Engineer: What surface does this antibody Fv cover on its target, a DUF2795 domain-containing protein from Methanobacterium?

Analyst: A lysine-rich helical face, an adjoining hydrophobic patch and a loop near the N-terminus. All structures and binding effects here come from computation, not measurement.

Engineer: Here are the sequences, numbered sequentially along each chain.

Target: MRGGENLAQKRQKRFNVSPAQVEKSIKGTHFPAQKQDLIQRARENHANQDVLKVLENMPDKQFNSPVDISKAMGKM

Starting design: VH: QVQLVQSGAEVKKPGASVKVSCKASGYTFDKGLINWVRQAPGQGLEWMGWIFAKIGLINYAQKVQGRVTMTADTSTSTAYMDLRSLRSDDTAVYYCARRYKVREGGGEVEGEVWGQGTTVTVSS VL: DIVMTQTPLSLSVTPGQPASISCKSSQSLLDSDGNIELYWYLQKPGQPPQLLIYENSNRASGVPDRFSGSGSGTDFTLKISRVEAEDVGIYYCMQQLGETLTFGQGTKVEIK

Predicted structure:
């Protein structure tokens, strides 16, 4: 039954990313961190493609704590 | 220049739903957050949430979590706010707003454009 | 949540005189980049709100230089150096330190 996912499930994943999901995906990140460090941590934590897309759109800057990531999302 | 044009006034009964639209003119629709803010008659501003349409990132205010859905259609440059299970205290003017940057006086400054507002009246 | 408290809630000003509005936050609005995430809005009668001041002290696009913002930590002030008839309305402070937004309760400014 693999490959039986319907289009509605894929669209749901793309349109329902919350800041909490993004923050969870990067748990364990060693700060200070660059954007690529966040993306790598999220992949290690098995983040879905919608979450990874959010991280790819983060500003290219040094992040010193999880609060910096929350701020960046609210200012996108 | 960016302009936000909202859908017309709505009159609803308790328990119904309302969907307010916010159409952006210009190329920049999906390059920033669209905030939704409401204002009950004679009351202050209350933030409801924001959506970043480009990537589907959405944040809802705790007080409306579970009753609100924010969506966007990038092909029409339109954001939507759907509020369900309406109560009389949802009577308000609903606004969409977007921050932008512009060059003024030799430097970069921020501006913000607001839609004209959509009056939603919930009465039995 | 960060609570934003404005004083006074109402202000009556003689045209041409200065006005000052205070906003206090329940916690510091200084972020790790050194920005102060405090914003001021004016809502004129019958209009949507308009941004006046962003990041504590920067005038938004098109805002006259008689408006200025200052403050640090948890205490912030909006000043109008010479109030004009077009400045009447309700002023709100707002915080955006993280991914959520919180407004103060508003200050109504009238001409007497």
């Amino acid at each position: 039954m693999r490959g039986g996912e319907n289009l509605a499930q894929k669209r749901q994943k793309r349109f329902n990313v919350s800041p909490a999901q993004v923050e969870k995906s990067i748990k364990g990140t060693h700060f200070p961190a660059q954007k690529q460090d966040l993306i790598q941590r999220a992949r290690e934590n098995h983040a879905n493609q919608d979450v990874l897309k959010v991280l790819e759109n983060m500003p290219d800057k040094q992040f010193n704590s999880p609060v910096d990531i929350s701020k960046a999302m609210g200012k996108m | 220049q960016v302009q936000l044009v909202q859908s017309g006034a709505e009159v609803k009964k308790p328990g119904a739903s309302v969907k307010v639209s916010c159409k952006a003119s210009g190329y920049t629709f999906d390059k920033g957050l669209i905030n939704w803010v409401r204002q009950a008659p004679g009351q202050g501003l209350e933030w409801m949430g924001w959506i970043f349409a480009k990537i589907g990132l959405i944040n809802y205010a705790q007080k409306v979590q579970g009753r609100v859905t924010m969506t966007a259609d990038t092909s029409t440059s339109t954001a939507y706010m759907d509020l369900r299970s309406l109560r009389s205290d949802d009577t308000a003017v609903y606004y969409c707003a977007r921050r932008y940057k512009v060059r003024e006086g030799g430097g970069e400054v921020e501006g913000e454009v607001w839609g004209q507002g959509t009056t939603v009246t919930v009465s039995s | 949540d960060i609570v934003m408290t404005q004083t006074p809630l109402s202000l009556s000003v003689t045209p041409g005189q200065p006005a000052s509005i205070s906003c206090k936050s329940s916690q510091s609005l200084l972020d790790s980049d050194g920005n102060i995430e405090l914003y001021w809005y004016l809502q004129k009668p019958g209009q949507p709100p308009q941004l006046l001041i962003y990041e504590n002290s920067n005038r938004a696009s098109g805002v006259p230089d008689r408006f200025s913002g200052s403050g640090s930590g948890t205490d912030f002030t909006l000043k109008i150096s010479r109030v004009e008839a077009e400045d009447v309305g309700i002023y709100y402070c707002m915080q955006q330190l993280g991914e959520t937004l919180t407004f103060g309760q508003g200050t109504k400014v009238e001409i007497k």

Analyst: The heavy chain covers target P19, V54, M73 and M76 and pairs its backbone with V17. Acidic light-chain residues meet target K61, K71 and K75. Each variant is compared with the reference, the best design so far.

Engineer: Is binding lower or higher after light-chain G98L?

Analyst: Higher, by prediction. This CDR-L3 glycine only grazes target S70, K71 and G74, whereas leucine rests against S70 and K71, probably filling spare room along the helix. G98L joins the reference.

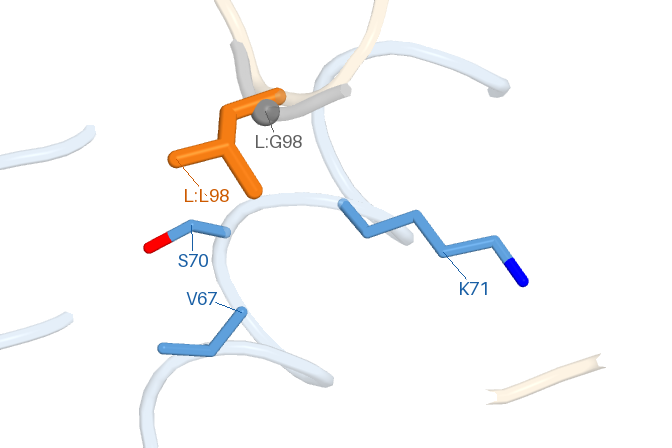
Light-chain G98L beside target V67, S70 and K71, with the old residue gray, the new orange and the target blue. Dashes in these pictures mark polar contacts in a single prediction; the text counts only contacts that most of the models share.

Engineer: Suppose we introduce heavy-chain G32N. What happens to binding?

Analyst: Predicted binding decreases. Glycine and asparagine both just brush target M76 from CDR-H1, so contacts don't explain the drop. The substitution is left behind.

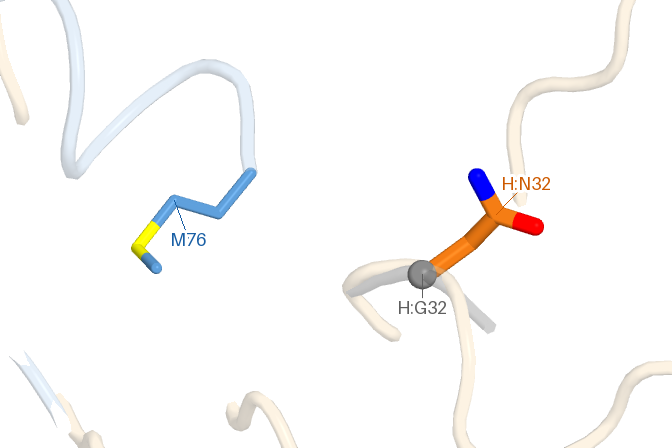
Heavy-chain G32N near target M76.

Engineer: Would heavy-chain G32L likely compromise the hold on the target?

Analyst: Yes, severely, in the prediction. No reliable bound arrangement emerges. Since glycine hardly meets target M76, the loop may need its small size or backbone freedom.

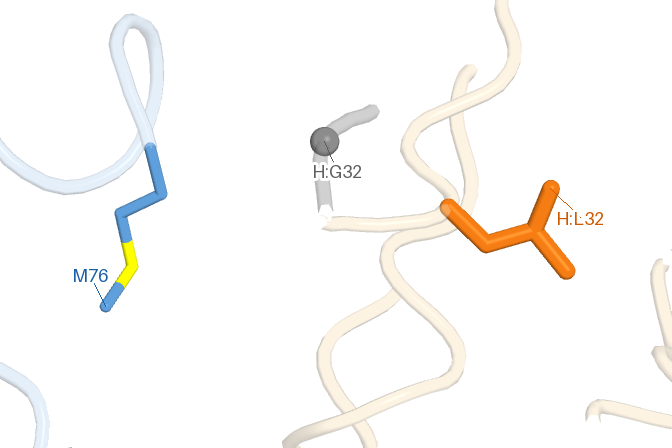
Heavy-chain G32L overlaid on the reference pose, near target M76.

Engineer: Is binding lower or higher with heavy-chain L57H?

Analyst: Much lower, as modelled. This CDR-H2 leucine nestles among target V17, S18, V54 and M73. Histidine leaves the placement uncertain, plausibly because a polar ring suits that mostly greasy pocket poorly.

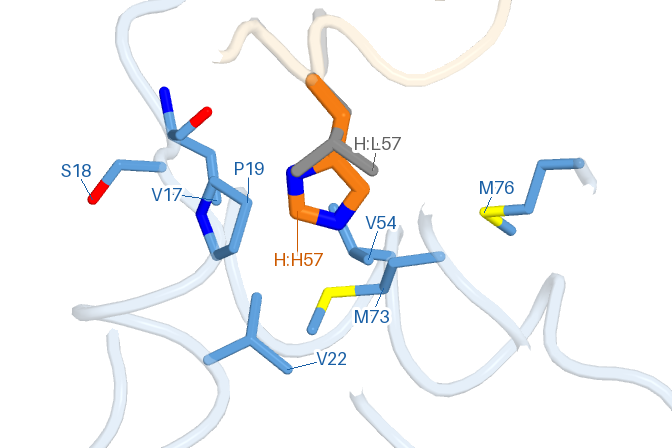
Heavy-chain L57H overlaid on the reference pose, among target V17, S18, V54 and M73.

Engineer: What happens if we introduce light-chain D31Q?

Analyst: Computed binding falls sharply, with no dependable complex. The CDR-L1 aspartate lies against target K71 and forms a salt bridge, which neutral glutamine cannot reproduce.

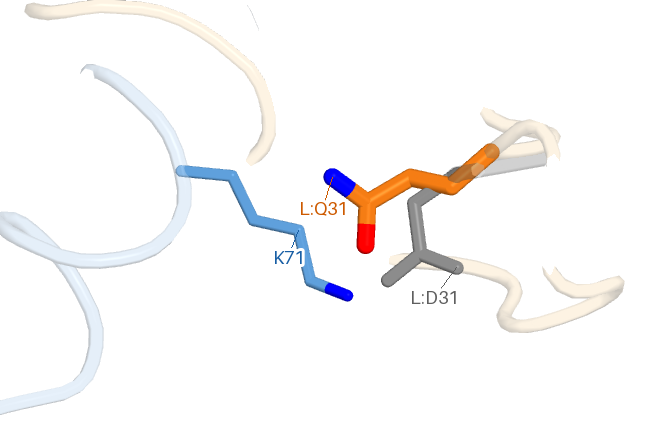
Light-chain D31Q overlaid on the reference pose, beside target K71.

Engineer: Would light-chain S32A compromise the hold?

Analyst: Yes, a large loss is predicted, and the docking becomes uncertain. This CDR-L1 serine hydrogen-bonds to target D68. Alanine lacks the hydroxyl, suggesting that this small polar link matters.

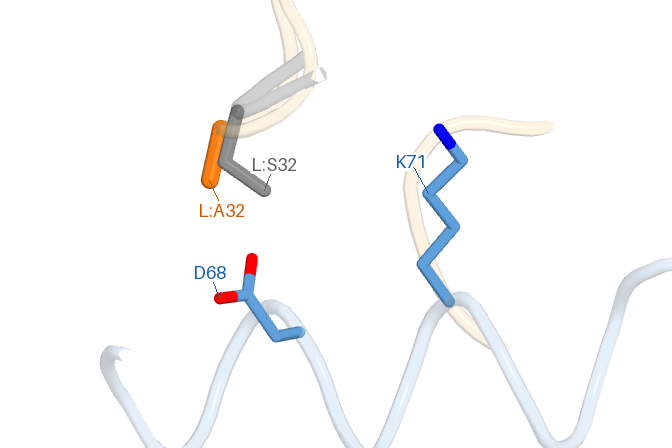
Light-chain S32A near target D68 and K71.

Engineer: Does light-chain L97D leave binding lower or higher?

Analyst: Far lower, by prediction, without a trustworthy pose. The leucine only skims target K71, so lost contact explains little. A short, charged side chain may disturb CDR-L3 itself.

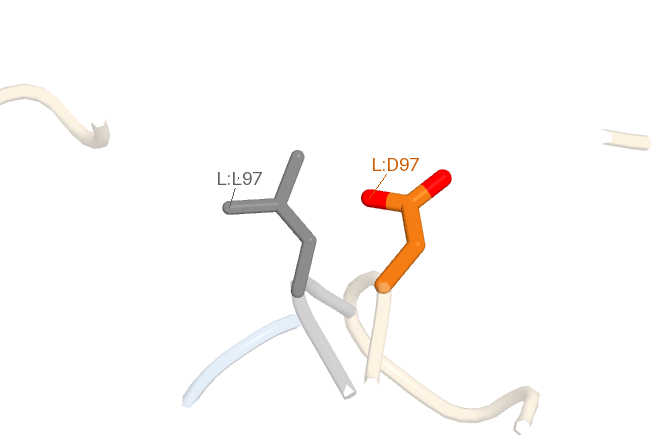
Light-chain L97D overlaid on the reference pose, with no target residue close enough to draw.

Engineer: Say we introduce light-chain E99W. What happens?

Analyst: Expected binding drops steeply. The CDR-L3 glutamate leans on target P19 but sits near the like-charged E23. Tryptophan removes that repulsion yet finds no convincing fit, perhaps because it is too bulky.

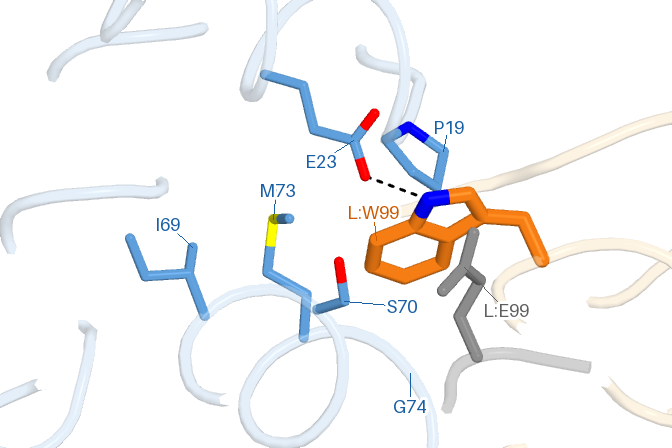
Light-chain E99W near target P19, E23 and S70.

Engineer: Would heavy-chain G32M compromise the hold?

Analyst: Yes, greatly, as computed. Glycine's faint touch on target M76 gives way to an unsettled complex. Even a flexible side chain fares badly, again suggesting that CDR-H1 needs glycine here.

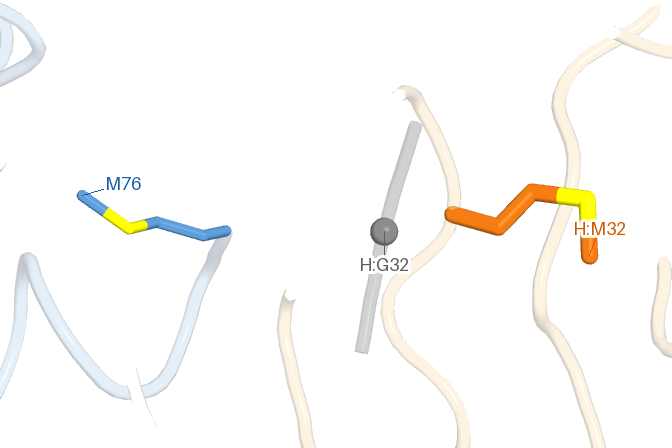
Heavy-chain G32M near target M76.

Engineer: Is binding lower or higher after light-chain L97Q?

Analyst: Neither; the prediction is essentially the same. Glutamine skims target K71 as leucine does, although light-chain D33 loses its salt bridge to that lysine. Polarity seems tolerable here, so aspartate's problem may be charge or shape. The reference keeps leucine.

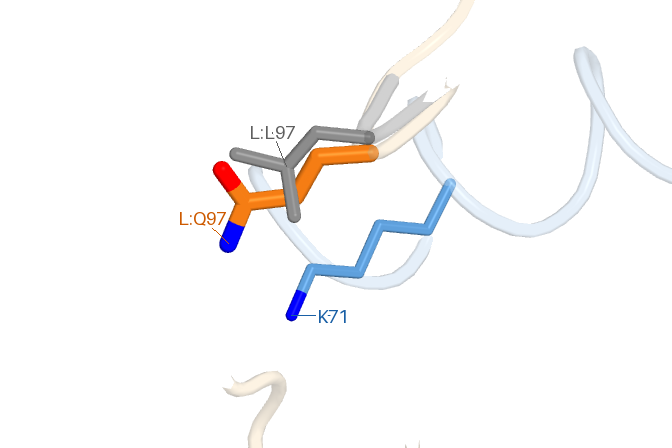
Light-chain L97Q near target K71.

Engineer: What happens on introducing heavy-chain G56N?

Analyst: Predicted binding increases. Both residues make the same backbone hydrogen bond from CDR-H2 to target V17, so contacts don't explain the gain. Asparagine can adopt turn shapes typical of glycine and may steady the loop. The reference now carries G56N alongside light-chain G98L.

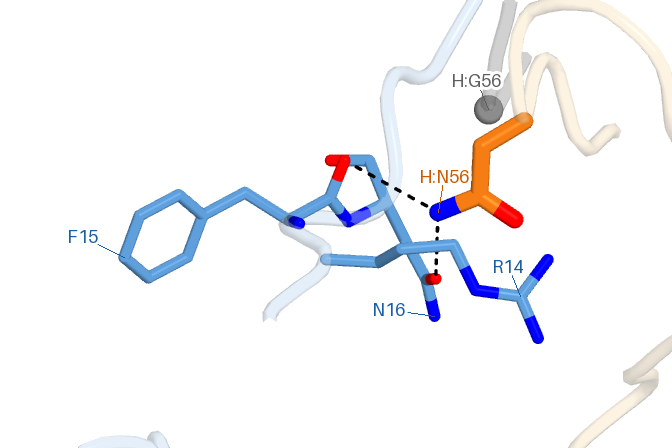
Heavy-chain G56N beside target R14, F15 and N16.

Engineer: Would light-chain N35K compromise the hold?

Analyst: Yes, the modelled hold weakens. This CDR-L1 asparagine has no consistent target contact, while lysine just reaches target K71. Positive charge is probably unwelcome beside the target's lysines, and asparagine stays.

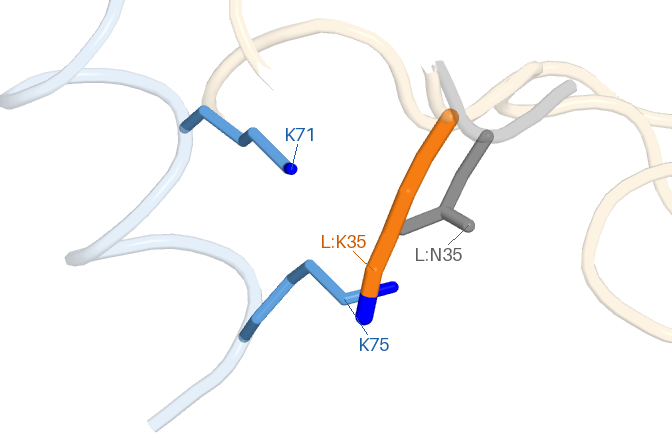
Light-chain N35K near target K71 and K75.

Engineer: Is binding lower or higher with heavy-chain L33F?

Analyst: Much lower, in the prediction. The CDR-H1 leucine fits against target G74 and M76. Phenylalanine is also hydrophobic, but yields no credible placement, so its larger, rigid ring may crowd the site.

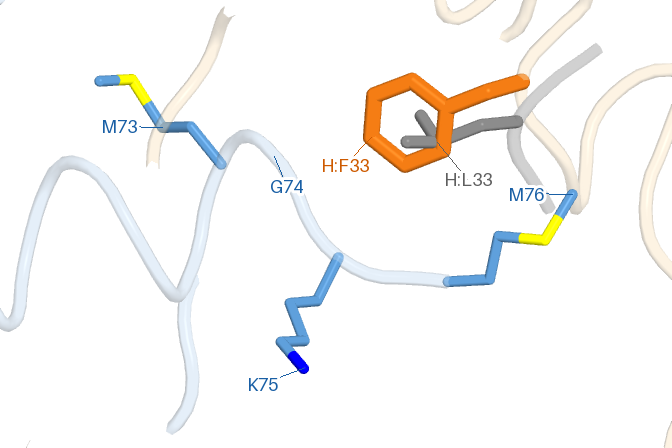
Heavy-chain L33F beside target M73, G74, K75 and M76.

Engineer: Suppose we introduce heavy-chain I55L. What happens?

Analyst: Computed binding increases. Both side chains reach from CDR-H2 to target K53, V54, N57 and M76. Nearby, heavy-chain N56 now lies against target N16, while heavy-chain K54 loses a hydrogen bond to target N57. Leucine's different branching may let the loop settle better. I55L enters the reference.

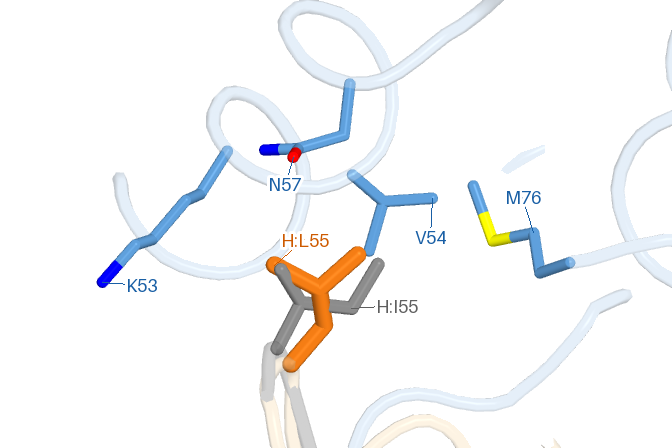
Heavy-chain I55L among target K53, V54, N57 and M76.

Engineer: Would heavy-chain L55Y compromise the hold?

Analyst: Yes, the predicted loss is large, and the binding mode becomes unclear. The space that leucine fills between target K53, V54, N57 and M76 seems to accept aliphatic side chains but not tyrosine's bulky ring.

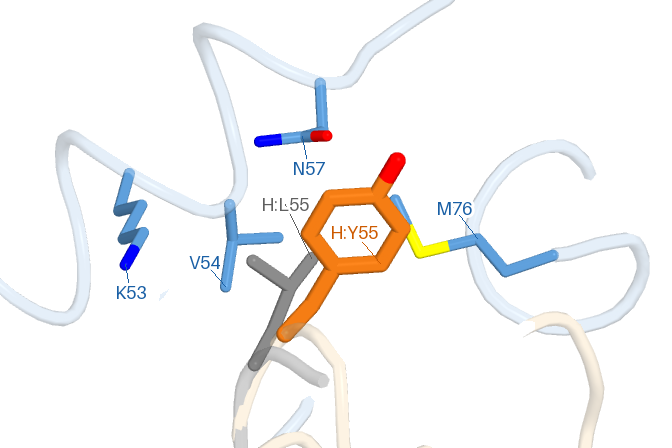
Heavy-chain L55Y overlaid on the reference pose, among target K53, V54, N57 and M76.

Engineer: Which design comes out best overall?

Analyst: The one with light-chain G98L and heavy-chain I55L/G56N. Its predicted binding is far better than the start's, with a confidently modelled interface. In it, heavy-chain N56 also hydrogen-bonds to target N16 and the F15 backbone, and light-chain L98 reaches target V67.

Final design: VH: QVQLVQSGAEVKKPGASVKVSCKASGYTFDKGLINWVRQAPGQGLEWMGWIFAKLNLINYAQKVQGRVTMTADTSTSTAYMDLRSLRSDDTAVYYCARRYKVREGGGEVEGEVWGQGTTVTVSS VL: DIVMTQTPLSLSVTPGQPASISCKSSQSLLDSDGNIELYWYLQKPGQPPQLLIYENSNRASGVPDRFSGSGSGTDFTLKISRVEAEDVGIYYCMQQLLETLTFGQGTKVEIK

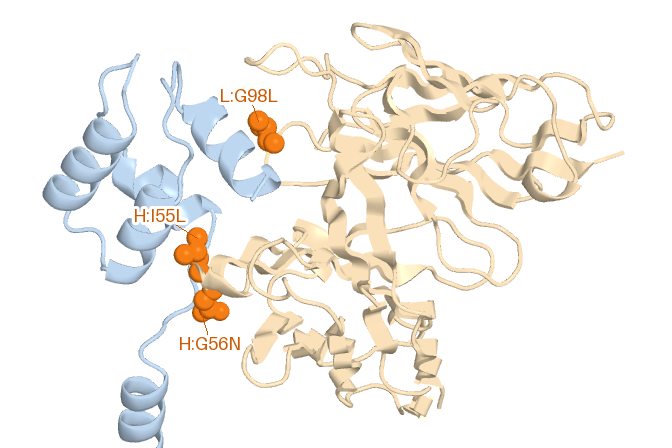
The final complex, with the target pale blue, the binder pale orange and the changed side chains as orange spheres.

Engineer: So what does this target want from a binder?

Analyst: The predictions favor leucines at heavy-chain 33, 55 and 57 over the patch around target V54, M73 and M76, and at light-chain 98 against the helix. They favor heavy-chain N56 along the target loop and glycine at heavy-chain 32. Light-chain D31 and S32 supply a negative charge for target K71 and a hydroxyl for target D68. Light-chain D33, E37 and E55 also pair with target lysines, though no variant tests them.

They disfavor the rings tried at heavy-chain 33, 55 and 57 and light-chain 99, added bulk at heavy-chain 32, aspartate at light-chain 97, and positive charge at light-chain 35, near the target's lysines.